Engineer: The target is a bacterial four helix bundle protein: MFKFENLKVYQKALVFADIVYRITNSWPKQEIYGLTNQFRRAAISIALNIAEGSSRTNKDFSHFLSLARGSCFECVAILMIAKNQKLITNNQYLDIYGKCLEMSKMLSSLRTKINGN

The starting antibody Fv, numbered sequentially along each chain, is: VH: DVQLQESGPSLVKPSQTLSLTCSVTGDSVSSDFWSWIRKFPGNRLEYMGFVFNDEDKYYNPSLKSRISITRDTSKNQYYLDLNSVTTEDTATYYCANGTLTYWGQGTLVTVSA VL: DIVLTQSPATLSVTPGNSVSLSCRASQSVSFALHWYQQKSHESPRLLIKYARTRESGIPSRFSGSGSGTDFTLSINSVETEDFGMYFCQQDFDRPYTFGGGTKLEIK

In silico complex, binder last:
Amino acid sequence: MFKFENLKVYQKALVFADIVYRITNSWPKQEIYGLTNQFRRAAISIALNIAEGSSRTNKDFSHFLSLARGSCFECVAILMIAKNQKLITNNQYLDIYGKCLEMSKMLSSLRTKINGN
Amino acid sequence: DVQLQESGPSLVKPSQTLSLTCSVTGDSVSSDFWSWIRKFPGNRLEYMGFVFNDEDKYYNPSLKSRISITRDTSKNQYYLDLNSVTTEDTATYYCANGTLTYWGQGTLVTVSA
Amino acid sequence: DIVLTQSPATLSVTPGNSVSLSCRASQSVSFALHWYQQKSHESPRLLIKYARTRESGIPSRFSGSGSGTDFTLSINSVETEDFGMYFCQQDFDRPYTFGGGTKLEIK
Repeated sequence: MFKFENLKVYQKALVFADIVYRITNSWPKQEIYGLTNQFRRAAISIALNIAEGSSRTNKDFSHFLSLARGSCFECVAILMIAKNQKLITNNQYLDIYGKCLEMSKMLSSLRTKINGN
Repeated sequence: DVQLQESGPSLVKPSQTLSLTCSVTGDSVSSDFWSWIRKFPGNRLEYMGFVFNDEDKYYNPSLKSRISITRDTSKNQYYLDLNSVTTEDTATYYCANGTLTYWGQGTLVTVSA
Repeated sequence: DIVLTQSPATLSVTPGNSVSLSCRASQSVSFALHWYQQKSHESPRLLIKYARTRESGIPSRFSGSGSGTDFTLSINSVETEDFGMYFCQQDFDRPYTFGGGTKLEIK
């Protein structure tokens, strides 16, 4: 078992990716190579950056946690576009936004923890 | 550490509005989503909804026409208003953060004539 | 609504023995299944987050497993302080829902 597998923010990022895949499954086919692809890639990148960073020094890990947090911000931007294009409901928007906000806070907290140690 | 504390009446008459306050310490009420949950007699738990800001709220559809959740950032509090209560609304009411990690102690509200 | 069905409703156990509590979801919730303990006159206490991850301060005798629709909370060598109610909760999709609970009581 790899150490990063036990991180709560990593597990939340995996669940978040599942949610993004479920929601985008219903999107129009013309979005497969556009907004659907971008959203799925951004969602996956949160987990991937956490995993990659965990294999490195604390300084490098802190950097990859910043990249993961940036992917959270990218997901929010895509979410706003999807709302404007009426691809998601307001309830879906608030749910996904809240999950991104939580992950962003968890990533910042983890970054502070590894830098203070 | 985040701490939450419910306050409000323990007895409400049918058809009145149930009003509860959650006081938050250890975090800003403006920085997170804040929830209300209730536990009925017989141990059934129901997620009631949350507030993030004045425009971004969620209410369980089973309560949508009766429930209002608001916040006051200057007092670091958020509130539950449940209108037109009946005896079926008798429950222990909890406030909690958005992830349901931190919970208040709970307050029993009895709806009775 | 995603229904979480917990079984058994009541589980009587002698301290020192091990038990498993079941939670079954009506549709997949991925790993977004969390376990809470609630003792009489107390608020719920988070035990396990994301099906398998113990919350800080939770004894190692508690463990969780499963994904999708079938989840298990295991308590190895039950202690007297473990008696009470156990709830599963999902936050995969709204409305967020709780299971009906399992009461763990002394035999």

Analyst: All structures and all effects on binding here are computed, not measured.

Engineer: Is light Arg94Thr worth pursuing for binding?

Analyst: Yes, it is predicted to bind far better and becomes the parent. This CDR-L3 arginine forms a salt bridge with target Asp95, whereas threonine only rests against it. Light Tyr96 gains packing against that aspartate and loses its hydrogen bond to target Lys99. A compact side chain may fit better, though the contacts hardly explain so large a gain.

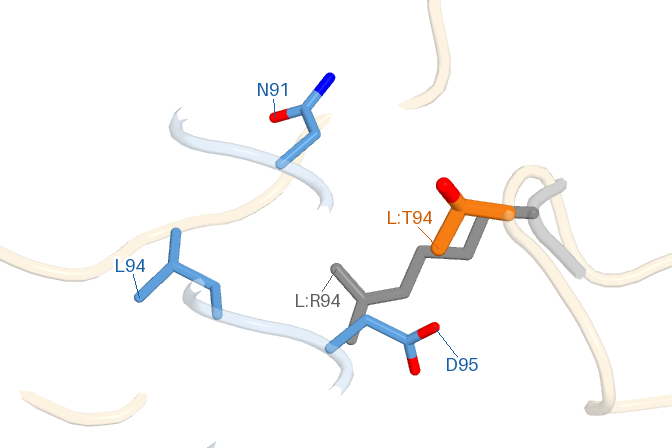
Light Arg94Thr beside target Asn91, Leu94 and Asp95, with the old side chain gray, the new one orange and target residues blue. Dashes in these pictures mark polar contacts in a single prediction; a bond that most other predictions lack is treated as absent in the text.

Engineer: Rate light Phe31Pro/Arg52Ala: helps, hurts or neutral?

Analyst: It hurts predicted binding badly. In the parent, light Phe31 grazes target Val15, and light Arg52 hydrogen-bonds to the backbone of target Glu5. The variant cannot be placed reliably. Alanine cannot supply that bond and proline may distort CDR-L1, so either could be responsible.

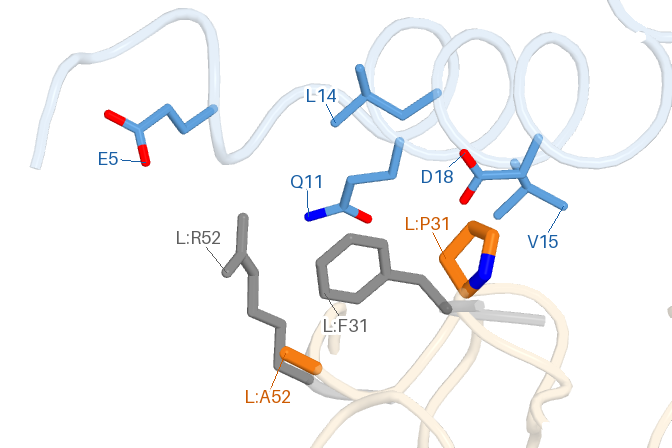
Light Phe31Pro/Arg52Ala overlaid on the parent's pose, near target Glu5, Gln11 and Val15.

Engineer: Where does light Ser30Pro/Asp93Ser stand against the parent?

Analyst: Far behind in predicted binding, with no dependable pose. Light Ser30 hydrogen-bonds to target Asp18, and light Asp93 forms a salt bridge with target Arg22. Proline has no hydrogen to donate and serine has no charge, but this round cannot separate their effects.

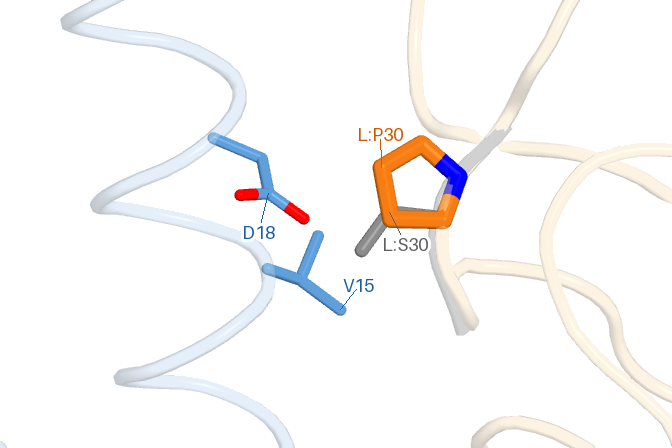
Light Ser30Pro overlaid on the parent's pose, near target Val15 and Asp18.

Engineer: Is light Ser30Asn/Tyr96Lys worth pursuing?

Analyst: No, it is expected to bind worse. Light Asn30 keeps the hydrogen bond to target Asp18 and adds contact with target Val15. Light Tyr96 both touches and hydrogen-bonds to target Asp95, while lysine finds no stable partner despite its complementary charge. Losing the tyrosine is a plausible cause.

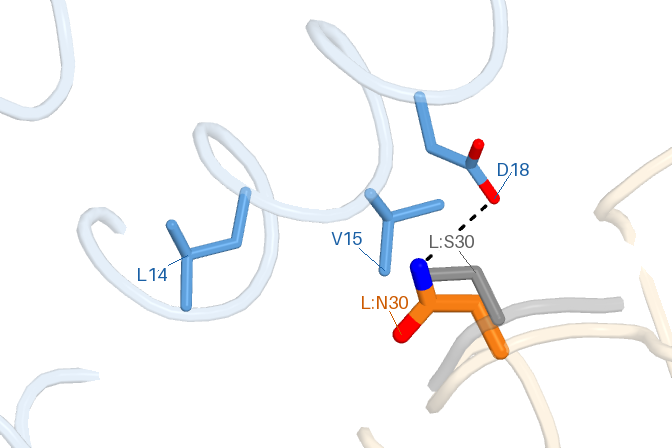
Light Ser30Asn beside target Leu14, Val15 and Asp18.

Engineer: Does light Ser30Asn/Asp93Asn help, hurt or do neither?

Analyst: It hurts greatly in the prediction. Light Asn30 again reaches target Val15 and Asp18. Light Asn93 gives up the salt bridge to target Arg22 and only brushes target Asp95. That also removes a repulsion between aspartates, so the contacts leave the size of the drop unexplained.

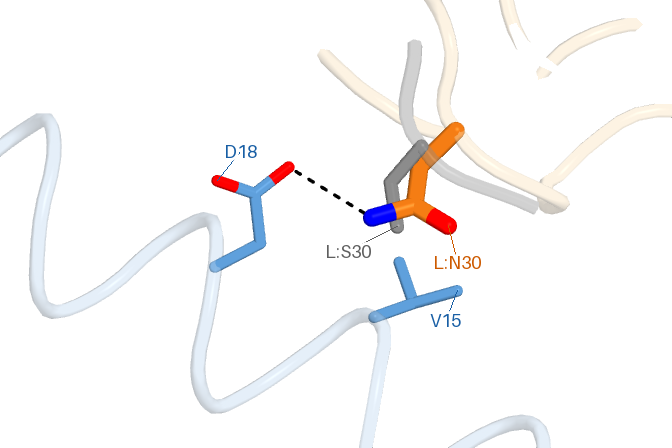
Light Ser30Asn beside target Val15 and Asp18.

Engineer: Where does heavy Asp56Ser/light Tyr50Phe stand?

Analyst: About level in modelled binding, so the parent stays. Serine loosens CDR-H2's contact with target Leu94. In CDR-L2, phenylalanine lies against target Lys8, Gln11 and Lys12 just as tyrosine does, suggesting that the hydroxyl is dispensable.

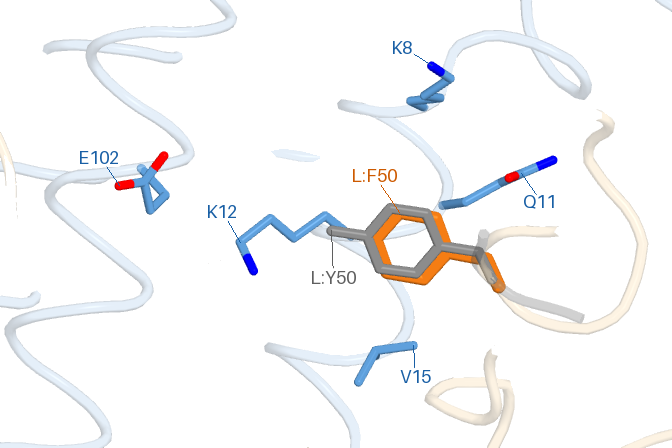
Light Tyr50Phe beside target Lys8, Gln11 and Lys12.

Engineer: Is heavy Asp32Gly/light Tyr50Ser worth taking further?

Analyst: No, predicted binding is far worse, and no trustworthy pose emerges. Glycine removes the CDR-H1 charge that pairs with target Lys105, and serine removes the ring covering target Lys8, Gln11 and Lys12. Losing that broad surface may be costly, but neither mutation is tested alone.

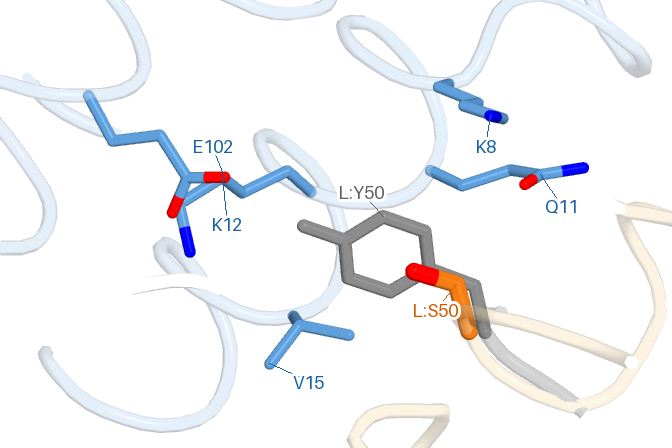
Light Tyr50Ser overlaid on the parent's pose, near target Lys8, Gln11 and Lys12.

Engineer: Rate light Phe31Ile/Asp93Gln.

Analyst: It helps predicted binding, and both mutations join the parent. Where phenylalanine only grazes target Val15, light Ile31 fits against target Gln11 and Val15, and light Tyr50 now reaches that valine too. Light Gln93 sheds both the salt bridge to target Arg22 and the repulsion from target Asp95. Closer packing, charge relief or both may explain the gain.

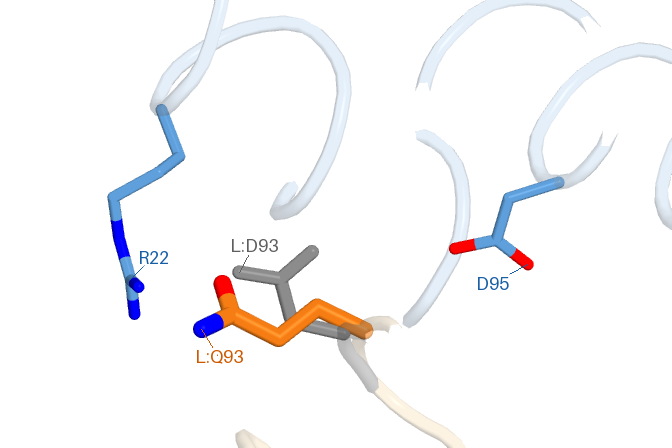
Light Asp93Gln beside target Arg22 and Asp95.

Engineer: Where does light Thr94Phe/Tyr96Phe stand against this parent?

Analyst: Behind it in computed binding. Light Phe94 keeps threonine's contact with target Asp95 and adds a backbone hydrogen bond, but light Phe96 lacks the hydroxyl that bonds to that aspartate. Heavy Phe50 and Phe52 also lose contact with target Leu94 and Tyr97, respectively. Either the added bulk or the missing hydroxyl could matter.

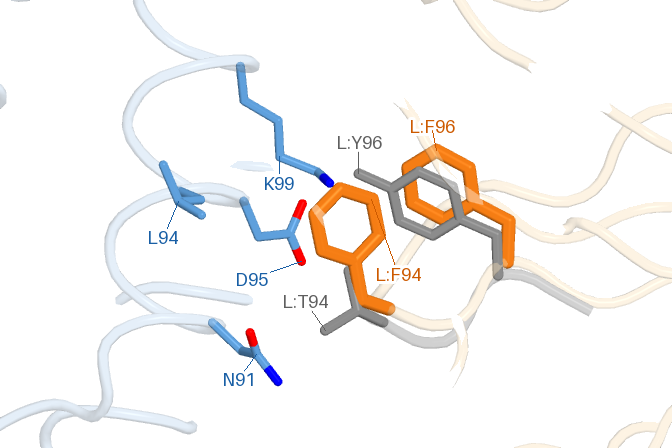
Light Thr94Phe/Tyr96Phe beside target Leu94, Asp95 and Lys99.

Engineer: Is heavy Asp32Asn/Gly98Arg worth pursuing?

Analyst: Yes, it is predicted to bind better, and both mutations carry forward. The CDR-H3 glycine has no lasting contact, while arginine forms salt bridges with target Asp95 and Glu102, albeit near the positive target Lys12 and Lys99. Heavy Asn32 loses the salt bridge to target Lys105 but ends a repulsion from target Glu102, which heavy Thr99 no longer touches. Together, the mutations seem to suit this acidic patch.

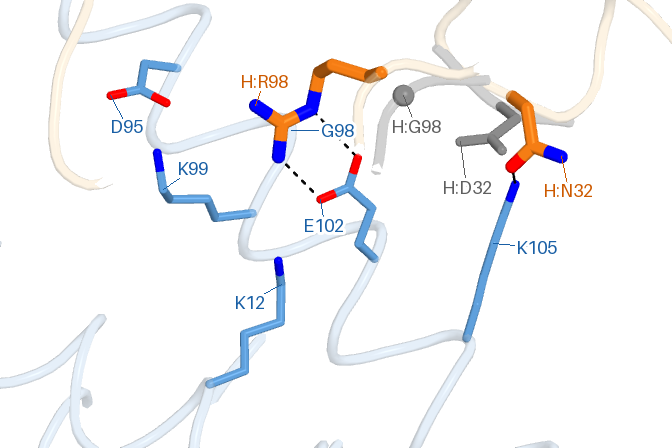
Heavy Asp32Asn/Gly98Arg among target Asp95, Lys99, Glu102 and Lys105.

Engineer: Rate heavy Phe33Val: helps, hurts or neutral?

Analyst: It hurts predicted binding severely. The CDR-H1 ring lies on target Gly98 and Leu101, while valine makes no steady contact. The pose shifts, separating heavy Phe52 from target Leu101, heavy Arg98 from target Asp95, and light Tyr50 from target Val15. The ring probably anchors the binder by filling the space glycine leaves on the helix.

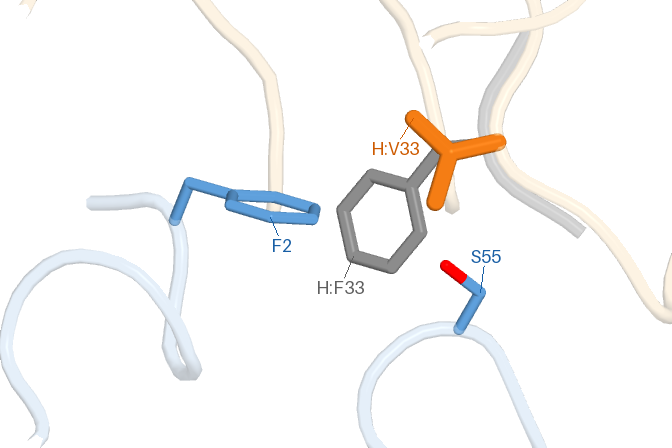
Heavy Phe33Val with the parent overlaid on the variant's pose, showing target Phe2 and Ser55.

Engineer: Where does heavy Phe50Val/Lys57Glu stand?

Analyst: Behind the parent, by prediction. Valine loses the CDR-H2 ring's contact with target Leu94, which heavy residue 57 only skims as either lysine or glutamate. Light Tyr96 regains its hydrogen bond to target Lys99. Lost hydrophobic packing is a likely cause, though the charge reversal may contribute.

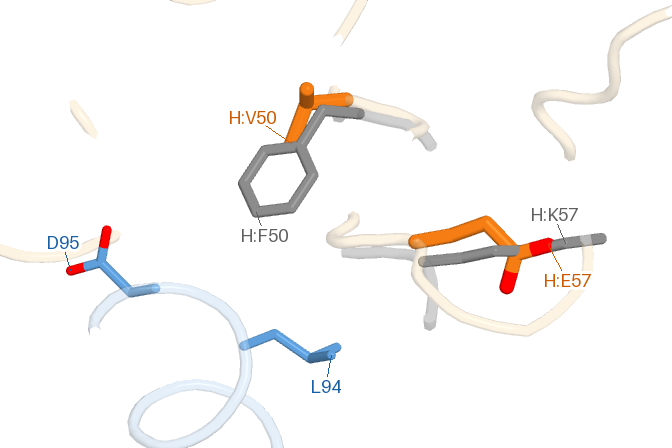
Heavy Phe50Val/Lys57Glu beside target Leu94 and Asp95.

Engineer: Is heavy Asn32Pro/light Phe92Trp worth keeping?

Analyst: No, it is expected to bind far worse. Tryptophan covers target Val15, Asp18, Ile19 and Arg22, as phenylalanine does. Proline trades a faint touch on target Lys105 for packing against target Leu101, while heavy Phe52 moves from that leucine to target Leu94 and Tyr97. Backbone hydrogen bonds vanish between heavy Ser31 and target Lys105, and between light Ser28 and target Arg22. Proline's rigidity or tryptophan's bulk may unsettle the fit.

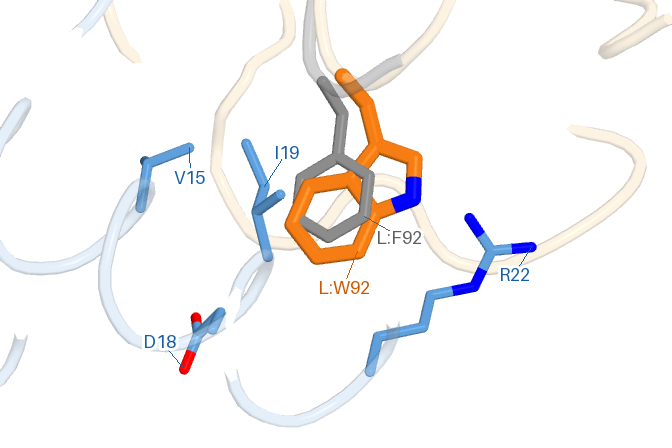
Light Phe92Trp beside target Val15, Asp18, Ile19 and Arg22.

Engineer: How does heavy Ser31Leu rate?

Analyst: Neutral for predicted binding, so the parent stays. Serine and leucine both hydrogen-bond to target Lys105 through their backbone, which probably explains why a larger, nonpolar side chain changes little.

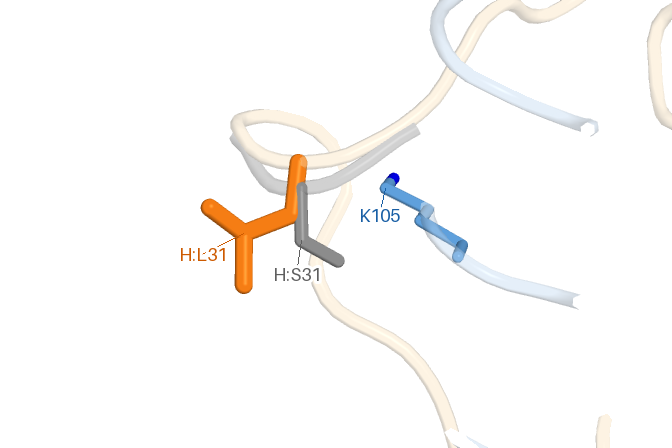
Heavy Ser31Leu beside target Lys105.

Engineer: Where does heavy Ser31Asn stand?

Analyst: Roughly level with the parent in computed binding, and it is not adopted. The same backbone bond to target Lys105 persists with an amide side chain, again suggesting a tolerant position.

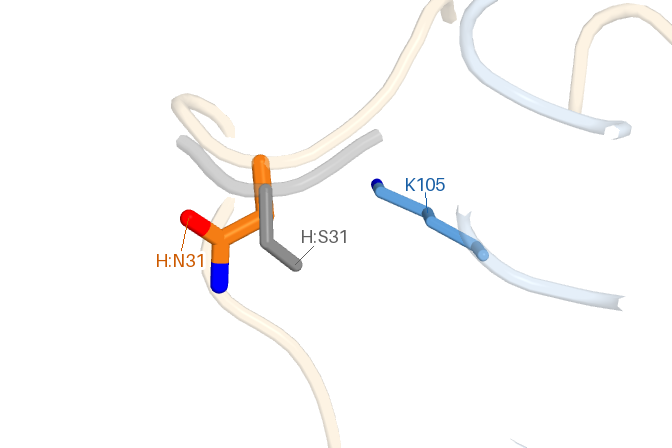
Heavy Ser31Asn beside target Lys105.

Engineer: Is light Ser28Asp/Tyr50Phe worth pursuing?

Analyst: Not for binding, which is predicted to stay about the same. Light Asp28 keeps serine's backbone hydrogen bond to target Arg22 and adds a salt bridge. Light Phe50 retains contact with target Gln11, Lys12 and Val15 and adds target Lys8. Perhaps the new charge pair only repays the cost of shedding its water.

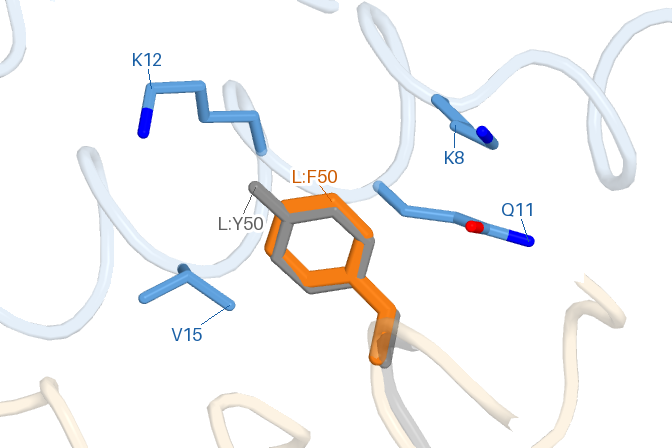
Light Tyr50Phe beside target Lys8, Gln11, Lys12 and Val15.

Engineer: Which design is best overall?

Analyst: The one carrying heavy Asp32Asn/Gly98Arg and light Phe31Ile/Asp93Gln/Arg94Thr. It is predicted to bind far better than the start, with a confidently modelled interface: VH: DVQLQESGPSLVKPSQTLSLTCSVTGDSVSSNFWSWIRKFPGNRLEYMGFVFNDEDKYYNPSLKSRISITRDTSKNQYYLDLNSVTTEDTATYYCANRTLTYWGQGTLVTVSA VL: DIVLTQSPATLSVTPGNSVSLSCRASQSVSIALHWYQQKSHESPRLLIKYARTRESGIPSRFSGSGSGTDFTLSINSVETEDFGMYFCQQDFQTPYTFGGGTKLEIK

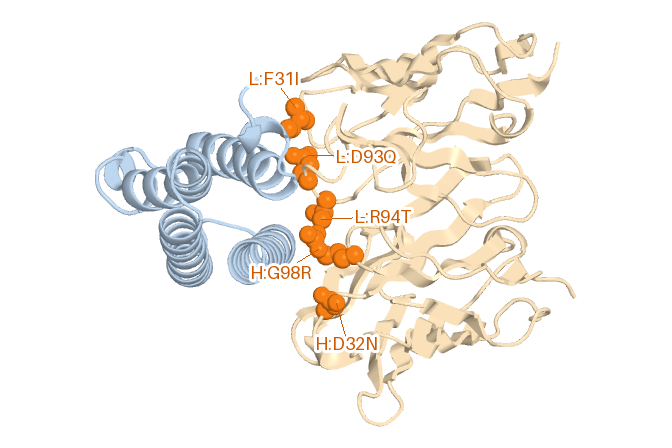
The final complex, with the target pale blue, the binder pale orange and side chains that differ from the start as orange spheres.

Engineer: What does this target want from a binder?

Analyst: The clearest lessons come from single mutations: the predictions favor a ring at heavy 33, over target Gly98 and Leu101, and threonine rather than arginine at light 94, beside target Asp95.

Paired mutations give less certain support to heavy Phe50 on target Leu94, light Ile31 and an aromatic light 50 around target Gln11 and Val15, and light Tyr96 bonding to target Asp95. Near target Asp95 and Glu102, the predictions favor heavy Arg98 with uncharged heavy Asn32 and light Gln93, although the pairs with asparagine or serine at light 93 fare badly. The best design also keeps light Phe92 over target Val15 and Ile19, and hydrogen bond donors at light 30 and 52.

The predictions argue against shrinking the interface rings, and every pair that puts proline into CDR-L1 or CDR-H1 does far worse. Heavy 31 tolerates change. Salt bridges alone are a poor guide, since predicted binding can rise when one is lost and stay level when one is added.